# Shaping an antibody against an HTH-like domain

The antibody in this study covers a mixed surface on an HTH-like domain-containing protein from Bacillota. Basic side chains lie near the start of a helix that exposes leucine and phenylalanine, and beside it another helix ends in a loop with accessible backbone groups.

Target sequence: MLKKTRRDRKEAVLSQIQNETNYLAIQETHDETGCPISELCVFAGIPRSSYYKWLNRKESKNELFNGQLLPLIKEAYEEKNGILGYRQMTIKLNRENAFHVNQKRIYRLMQILGLTI

Starting Fv: VH: EVQLVESGGGLVQPGRSLRLSCTASGFTFSKYWMSWVRQAPGKGLEWVAEIRSKPNSYHTEYAESVKGRFTISRDDSKSIVYLQMNSLRTEDTALYYCTRTLTFLQGMPPPSPDYKDVWGKGTTVTVSS VL: DIQMTQSPSSVSASVGDRVTITCRASQSISYYLNWYQQKPGKAPKLLIYAADDLESGVPSRFSGSGSGTDFTLTISSLQPEDFASYFCQQYYSAPYTFGGGTKVEME

Structure prediction before any mutation:
């Protein structure tokens, strides 16, 4: 149970420093506990509109990253003559590149490319 | 323990050539895109070149100011990136940094928490008559 | 080439001040912008990537904002170790150009 926090005369500097960390905390707490976003925003001293603006921006960045993965998946699939499933694709991409992506992301992207059967 | 060590800088006359080397250690070199960035004395940073990893077909890119004169290459078996600099000009005088690029997918950092940008200490190239 | 116009070129400030540095791209670069810190005699250090994501180990007094063409780096309460030069860099498309830099110095 989160305690209420009163918005008082906090230095604008401190509030700004904490905003990004608080957005992640709100999202994670909601996902783990089911506590409403509106209540978490109140506890964090963050306007709900600011949380959703941040969330939409995060989703946009994730979509750009996914778009950049599609050519890599397609090339790897063609290199292996279409024999690569999503588990093996994930292993291959993580082994050959300087990133770490999970299988669920790769599976979804392979569905978009029409490569899952 | 992740390190990039540049070498091959020196004093050279205009029109001559130099080859810079950057030896990498402490990480799996072949997974990473590598770049050269330079800084003229008392000036700002100028991106020079990048070479991508094997999954990206070793694609290269160059700043317009060096295109046609400089060639970036890599040897994954030795963990070395090179910058061959031909037809050097006085405006090429700078400290040359080797970097492990964070900008994998047109500059989006990878999601791995262990992935960080890495810079060497640089090697000085002076082009003077 | 994408031109990166960074301002101001220098700032005189005191410990505890809020410092704001701006960077403008000549065309949209989406979120593909880095902020670097460089101290004299040292290599640059990445502070912010993707316009507003803090690099691991960077103090939370640093923040980034913006997308498209207009970007801002903010230091909410300047510390003694923050006197340095700061550079933006776009990585939307090659050549991955840097801004001209901003020197933050003690008043």
């Amino acid at each position: 149970m989160l305690k209420k926090t009163r918005r008082d005369r906090k230095e604008a500097v401190l509030s700004q420093i904490q905003n990004e960390t608080n957005y992640l905390a709100i999202q994670e707490t909601h996902d783990e506990t089911g506590c409403p976003i509106s209540e978490l925003c109140v506890f964090a001293g963050i306007p709900r509109s600011s949380y959703y603006k941040w969330l939409n921006r995060k989703e946009s960045k994730n979509e750009l990253f996914n778009g950049q993965l599609l050519p890599l998946i397609k090339e790897a699939y063609e290199e292996k003559n279409g024999i690569l499933g999503y588990r093996q694709m994930t292993i291959k991409l993580n082994r050959e590149n300087a990133f770490h992506v999970n299988q669920k992301r790769i599976y979804r992207l392979m569905q978009i490319l029409g490569l899952t059967i | 323990e992740v390190q990039l060590v540049e070498s091959g800088g020196g004093l050279v006359q205009p029109g001559r050539s130099l080859r810079l080397s950057c030896t990498a250690s402490g990480f799996t070199f072949s997974k990473y895109w590598m770049s050269w960035v330079r800084q003229a004395p008392g000036k700002g940073l100028e991106w020079v070149a990048e070479i991508r990893s094997k999954p990206n077909s070793y694609h290269t890119e160059y700043a317009e100011s060096v295109k046609g004169r400089f060639t970036i290459s890599r040897d994954d078996s030795k963990s070395i990136v090179y910058l061959q600099m031909n037809s050097l000009r006085t405006e090429d005088t700078a400290l040359y940094y080797c970097t492990r690029t964070l900008t994998f997918l047109q500059g989006m950092p990878p999601p791995s928490p262990d992935y960080k940008d890495v810079w060497g200490k640089g090697t000085t190239v002076t082009v003077s008559s | 080439d994408i031109q990166m116009t960074q301002s101001p070129s220098s700032v005189s400030a005191s410990v505890g001040d809020r410092v704001t540095i701006t960077c403008r791209a000549s065309q949209s670069i989406s979120y593909y912008l880095n902020w670097y810190q460089q101290k004299p005699g040292k290599a640059p250090k990445l502070l912010i990537y993707a316009a507003d994501d803090l690099e691991s180990g960077v103090p939370s007094r640093f923040s980034g904002s913006g997308s498209g063409t207009d970007f801002t780096l903010t230091i909410s309460s300047l510390q003694p170790e923050d006197f340095a030069s700061y550079f933006c860099q776009q990585y939307y498309s090659a050549p991955y150009t840097f801004g001209g830099g901003t020197k933050v110095e003690m008043e």

All structures and binding outcomes described here are computational predictions, with no laboratory measurement behind them. Numbering runs sequentially along each chain. Binder residues are marked VH or VL, and unmarked residues belong to the target. Each trial alters the running best, which is initially the starting design.

## 1. VL Y31E, VL D53N

VL Tyr31 rests against the target's Arg57, Lys61 and Leu64, while VL Asp53 forms a salt bridge with Lys61. With both replaced, the variant is predicted to bind more weakly than the starting design and is dropped. It cannot be placed reliably on the target. Losing either the aromatic packing or the charge pair could be responsible.

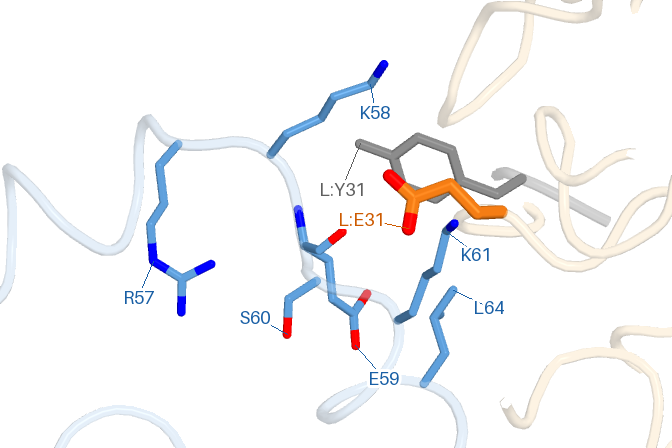
VL Y31E near Arg57, Lys61 and Leu64, with the old side chain gray, the new one orange and target residues blue. Throughout, dashed lines are the polar contacts of just the one model drawn; the description keeps to bonds found in a majority of the models.

## 2. VH G107Y, VH P109N, VH P111K

Of these CDR-H3 residues, only VH Pro111 has a steady contact, with Phe65. The variant is predicted to bind more tightly and becomes the running best.

The binder shifts. VH Asn109 meets Phe65 and makes a backbone-to-backbone hydrogen bond with His100, VH Lys111 lies against Ala98, and VH Tyr107 finds no steady partner. VH Phe104 gains Leu64 and VH Gln106 gains Phe99, while VH Lys31 moves its hydrogen bond from the Asn94 backbone to that of Arg95. Removing prolines may free the loop to pair with the target's backbone, though no substitution is tested alone.

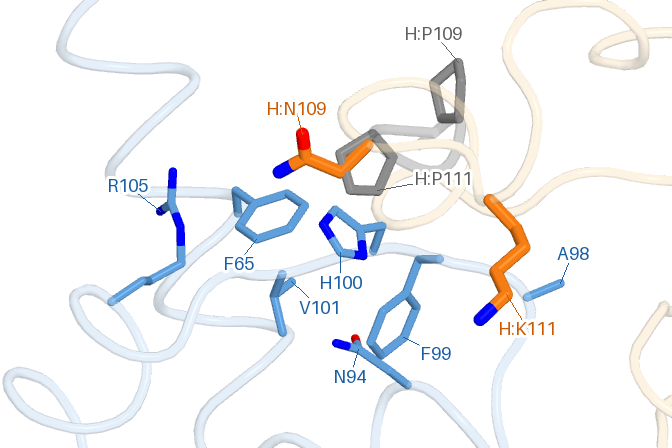
VH P109N and P111K near Phe65, Ala98 and His100, with the old binder overlaid on the new pose.

## 3. VH Q106Y, VL Y31D, VL D52Y

VH Gln106 touches Phe99, VL Tyr31 covers Arg57, Lys61 and Leu64, and VL Asp52 forms salt bridges with Arg57 and Lys61. This combination is predicted to bind far more weakly than the running best. No dependable pose emerges, but the acid added at VL 31 apparently cannot offset the other changes.

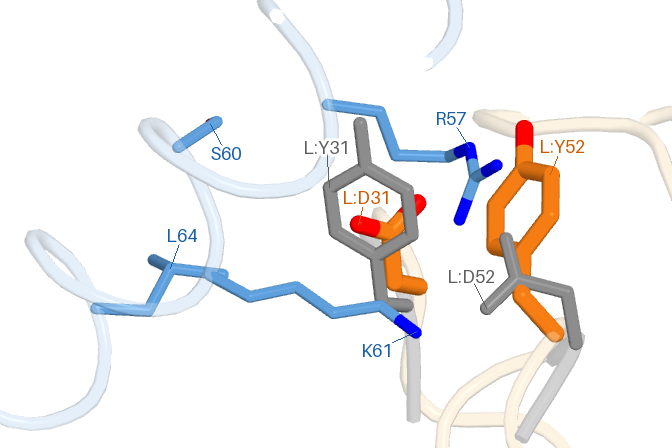
VL Y31D and D52Y, overlaid on the earlier pose beside Arg57, Lys61 and Leu64.

## 4. VH Q106V, VH P110L

VH Gln106 sits against Phe99, whereas VH Pro110 only grazes Phe99 and His100. The resulting Fv is predicted to bind more weakly and is set aside. In a shifted pose, VH Leu110 reaches Phe65 and Arg105, but VH Val106 has no steady partner, VH Phe104 loses Leu64 and VH Leu105 loses Gln68. The new packing may cost more along the helix than it returns.

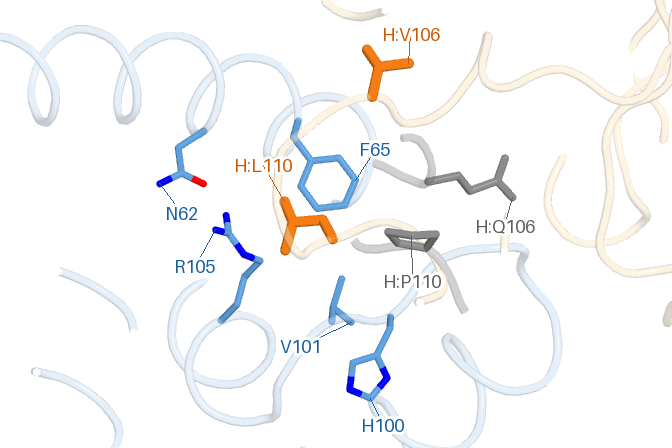
VH P110L and Q106V near Phe65, His100 and Arg105, with the old binder overlaid on the new pose.

## 5. VH Q106P, VH N109K, VL Y32I

VH Gln106 contacts Phe99, VH Asn109 engages Phe65 and the His100 backbone, and VL Tyr32 hydrogen-bonds to Gln68. After substitution, the antibody is predicted to bind far more weakly, and its placement is uncertain. Isoleucine cannot supply tyrosine's hydrogen bond, and proline may distort CDR-H3.

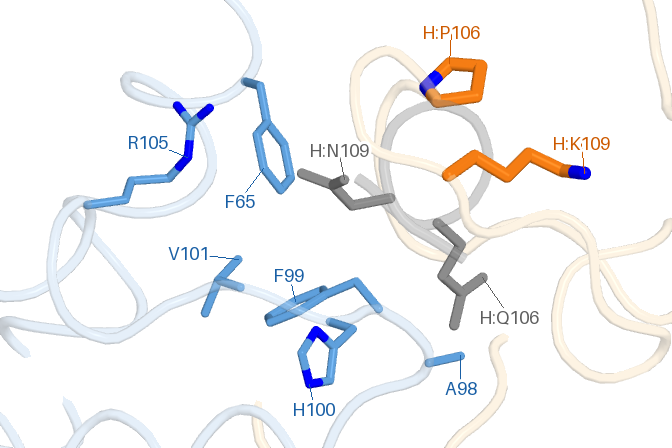
VH N109K and Q106P beside Phe65, Phe99 and His100.

## 6. VH F104L, VH Q106R, VL Y31I

VH Phe104 lies across Leu64, Phe65 and Gln68, VH Gln106 meets Phe99, and VL Tyr31 meets Arg57, Lys61 and Leu64. These substitutions give a design predicted to bind far more weakly. Its contacts cannot be assigned, but smaller aliphatic side chains may cover the helix less well than the rings do. The added positive charge could also contribute.

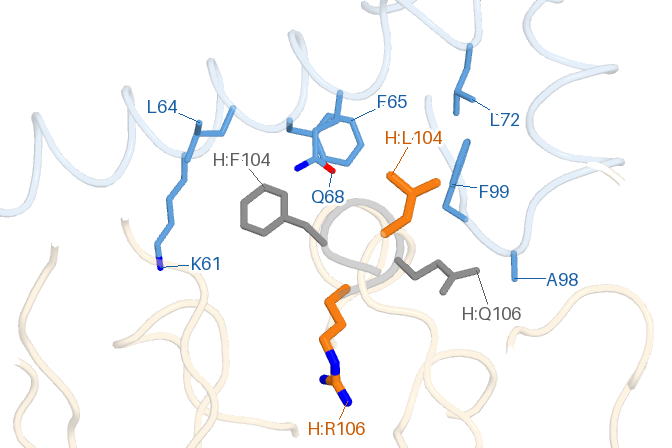
VH F104L and Q106R, overlaid on the earlier pose near Leu64, Phe65 and Phe99.

## 7. VH Y32F, VH N109D, VH K111P

VH Tyr32 and VH Lys111 both touch Ala98, and VH Asn109 contacts Phe65 and His100. The variant, which restores a starting proline, is predicted to bind more weakly. VH Phe32 keeps the Ala98 contact, but the pose shifts and neither VH Asp109 nor VH Pro111 holds the target steadily. This suggests that the loop arrangement from trial 2 matters.

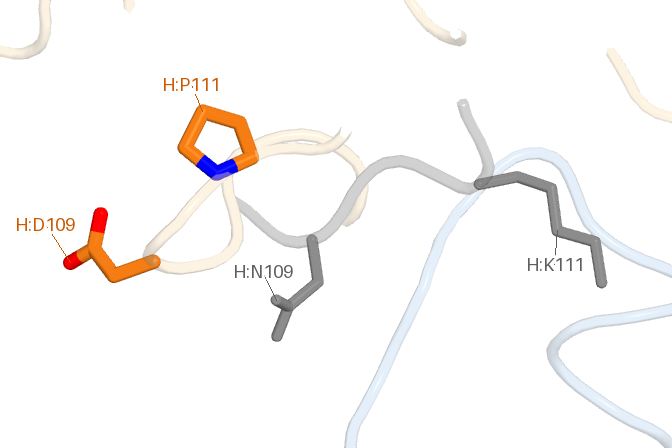
VH N109D and K111P, with the old binder overlaid on the new pose and no target residue near enough to draw.

## 8. VH L105Q, VH K111V, VL Y31R

VH Leu105 nestles among Phe65, Gln68, Leu69 and Phe99. VH Lys111 touches Ala98, and VL Tyr31 touches Arg57, Lys61 and Leu64. Replacing them yields an Fv predicted to bind far more weakly, without a trustworthy pose. Plausible costs include a polar amide in a hydrophobic patch and an arginine facing basic residues.

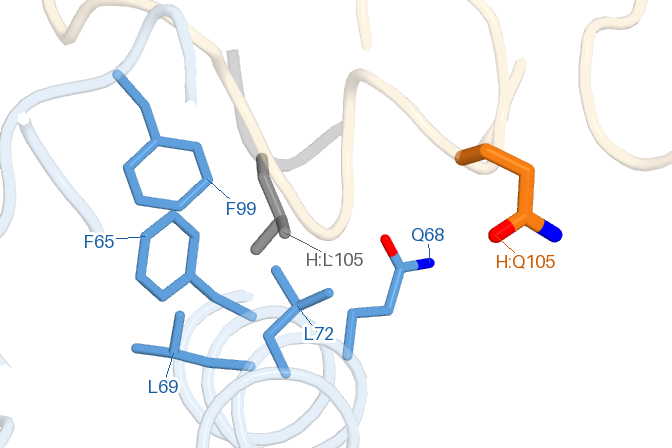
VH L105Q, overlaid on the earlier pose among Phe65, Leu69 and Phe99.

## 9. VH F104I, VH L105I, VL Y31F

VH Phe104 and VH Leu105 share Phe65 and Gln68, while VL Tyr31 lies by Arg57, Lys61 and Leu64. The variant is predicted to bind far more weakly, although the substitutions look conservative. No reliable structure shows why. Isoleucine branches next to the backbone, so its shape may fit poorly despite its hydrophobicity.

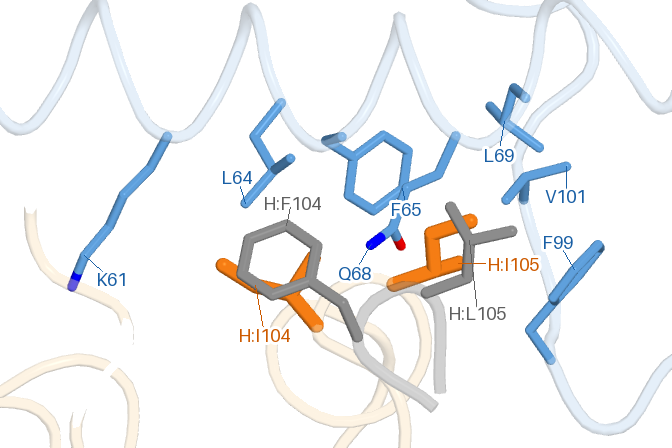
VH L105I and F104I near Leu64, Phe65, Gln68 and Phe99.

## 10. VH F104Q, VH N109L

Both existing residues touch Phe65. VH Phe104 also reaches Leu64 and Gln68, and VH Asn109 pairs with the His100 backbone. Compared with the running best, this design is predicted to bind far more weakly, and its pose is unresolved. Loss of the ring is a likely cause, though leucine could also change the loop's conformation.

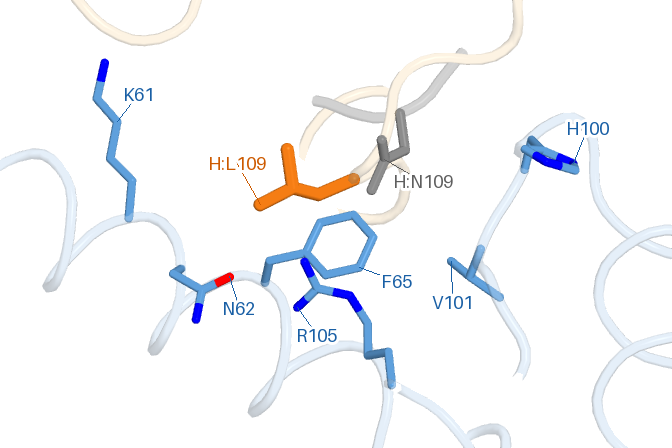
VH N109L, overlaid on the earlier pose near Phe65 and His100.

## 11. VH L105N, VL Y32F, VL D52R

VH Leu105 occupies the patch around Phe65, Leu69 and Phe99, VL Tyr32 hydrogen-bonds to Gln68, and VL Asp52 pairs with Arg57 and Lys61. The altered antibody is predicted to bind far more weakly and cannot be positioned with confidence. Each substitution has a possible cost: less hydrophobic packing, a missing hydroxyl, or charge repulsion.

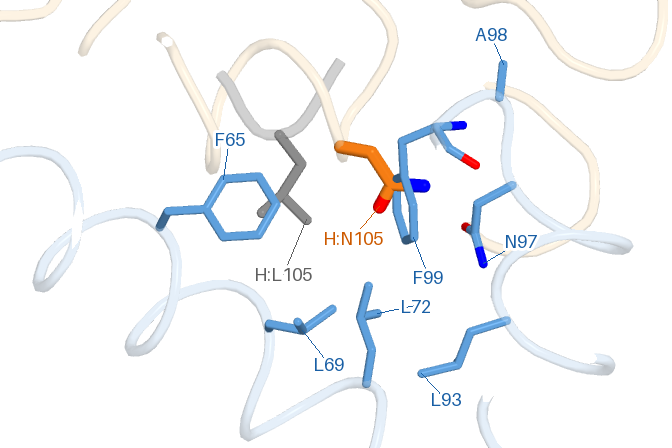
VH L105N, overlaid on the earlier pose near Phe65, Leu69, Leu72 and Phe99.

## 12. VH Y32I, VH F104Y, VH M108F

VH Tyr32 touches Ala98, VH Phe104 spans Leu64, Phe65 and Gln68, and VH Met108 contacts Phe65. With these substitutions, the Fv is predicted to bind far more weakly. Its geometry is uncertain, so crowding around Phe65 by the added hydroxyl or the rigid new ring is only a conjecture.

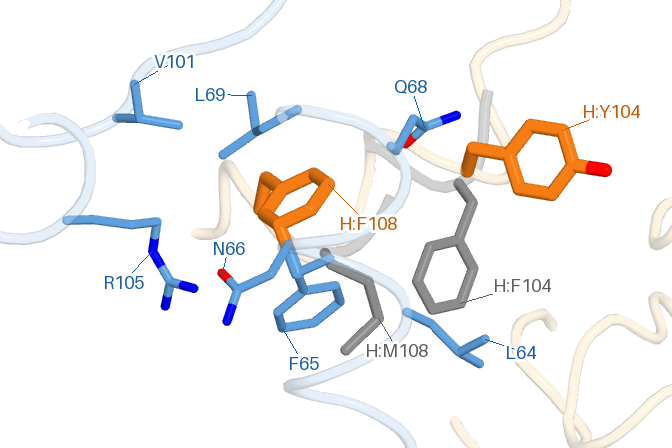
VH M108F and F104Y beside Leu64, Phe65 and Gln68.

## 13. VH Q106E, VL Y96R

VH Gln106 rests on Phe99, and VL Tyr96 has no steady target contact. This pair gives a design predicted to bind more tightly, and both substitutions are carried forward.

VH Glu106 touches Ala98 as well as Phe99, VH Phe104 gains Lys61, and VH Lys111 adds hydrogen bonds to the backbones of Asn94 and Ala98. VL Arg96 makes no steady contact. Neither new charge forms a salt bridge with the target, so one or both may act by settling CDR-H3.

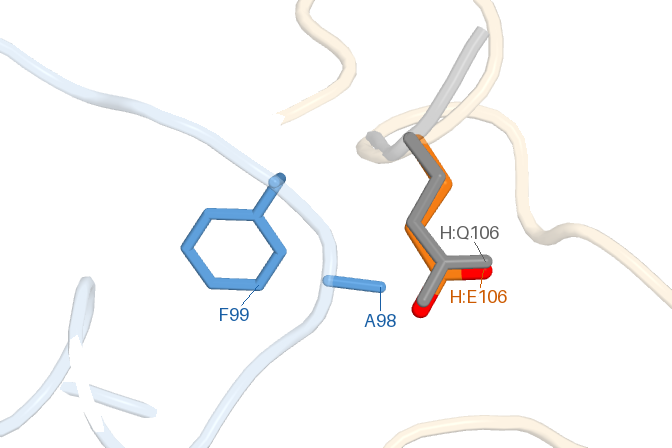
VH Q106E beside Ala98 and Phe99.

## 14. VH K31L, VH S53N, VL Y91F

VH Lys31 hydrogen-bonds to the Arg95 backbone and lies along Glu96, Asn97 and Ala98. VH Ser53 and VL Tyr91 lack steady target contacts. The variant is predicted to bind more weakly, so the trial 13 design stays.

VH Leu31 keeps the packing without the hydrogen bond, VH Asn53 brushes Glu96 and Asn97, and VL Phe91 has no steady partner. VH Lys111 gains a hydrogen bond to the Asn97 backbone, but VH Glu106 loses Phe99, which may contribute to the decline.

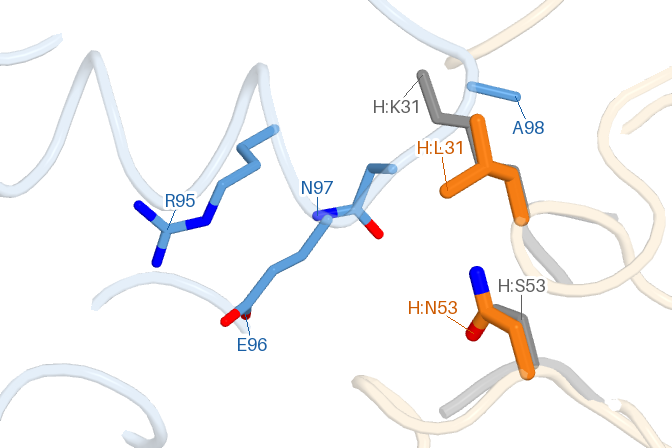
VH K31L and S53N near Arg95 through Ala98, with the old binder overlaid on the new pose.

## 15. VH K31L, VH L105M, VL Y91F

VH Lys31 contacts Arg95 through Ala98, VH Leu105 sits among Phe65, Gln68, Leu69 and Phe99, and VL Tyr91 has no steady partner. Predicted to bind more tightly, this variant becomes the running best.

VH Met105 keeps leucine's contacts and also reaches Leu72. VH Leu31 and VL Phe91 behave as in trial 14, VH Lys111 again bonds to Asn97, and VL Tyr32 loses its packing against Gln68. The longer, flexible methionine probably fills the patch better, although the absence of VH S53N also separates this variant from the previous one.

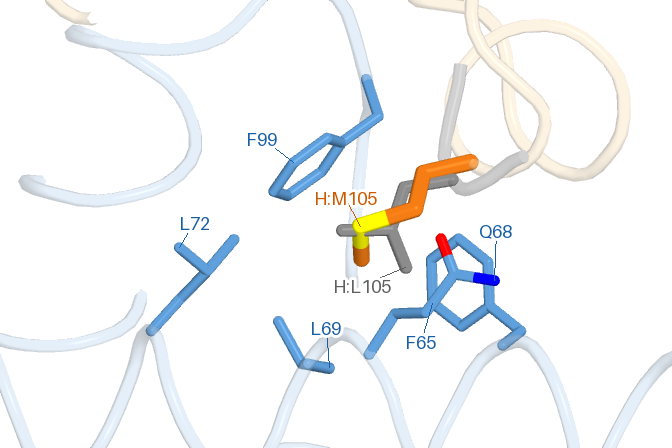
VH L105M among Phe65, Gln68, Leu69, Leu72 and Phe99.

## What the target wants

The overall best is the trial 15 design, which is predicted to bind far more tightly than the start and has a confidently modelled interface. It carries VH K31L, L105M, Q106E, G107Y, P109N and P111K, with VL Y91F and Y96R.

Final sequence: VH: EVQLVESGGGLVQPGRSLRLSCTASGFTFSLYWMSWVRQAPGKGLEWVAEIRSKPNSYHTEYAESVKGRFTISRDDSKSIVYLQMNSLRTEDTALYYCTRTLTFMEYMNPKSPDYKDVWGKGTTVTVSS VL: DIQMTQSPSSVSASVGDRVTITCRASQSISYYLNWYQQKPGKAPKLLIYAADDLESGVPSRFSGSGSGTDFTLTISSLQPEDFASYFCQQFYSAPRTFGGGTKVEME

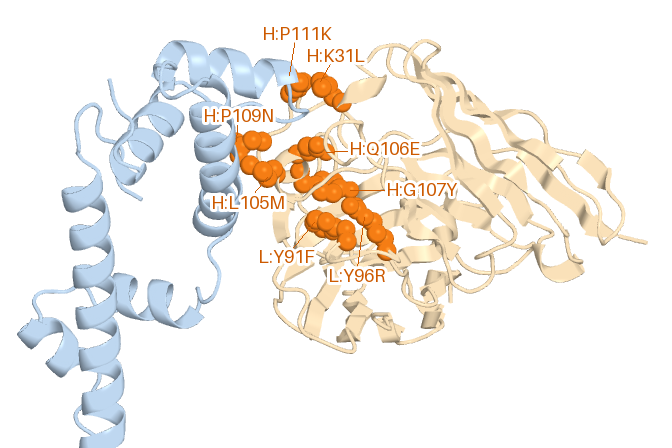
The final complex, with the target pale blue, the binder pale orange and side chains that differ from the start as orange spheres.

The predictions favor a hydrophobic center in CDR-H3: phenylalanine at VH 104 against Lys61, Leu64 and Phe65, and a flexible nonpolar chain at VH 105 reaching Leu69, Leu72 and Phe99. Along the target's loop, they favor VH Glu106 against Ala98 and Phe99, with VH Asn109 and VH Lys111 hydrogen-bonding to the backbone. In VL, they favor tyrosines at 31 and 32, which hydrogen-bond to the Glu59 backbone and Gln68 respectively, and aspartates at 52 and 53 to pair with Lys61.

Because the substitutions come in groups, the warnings apply to combinations. The predictions disfavor designs that replace VH Phe104 or those VL tyrosines and aspartates, put polar or beta-branched residues at VH 105, or have proline at VH 109 or 111.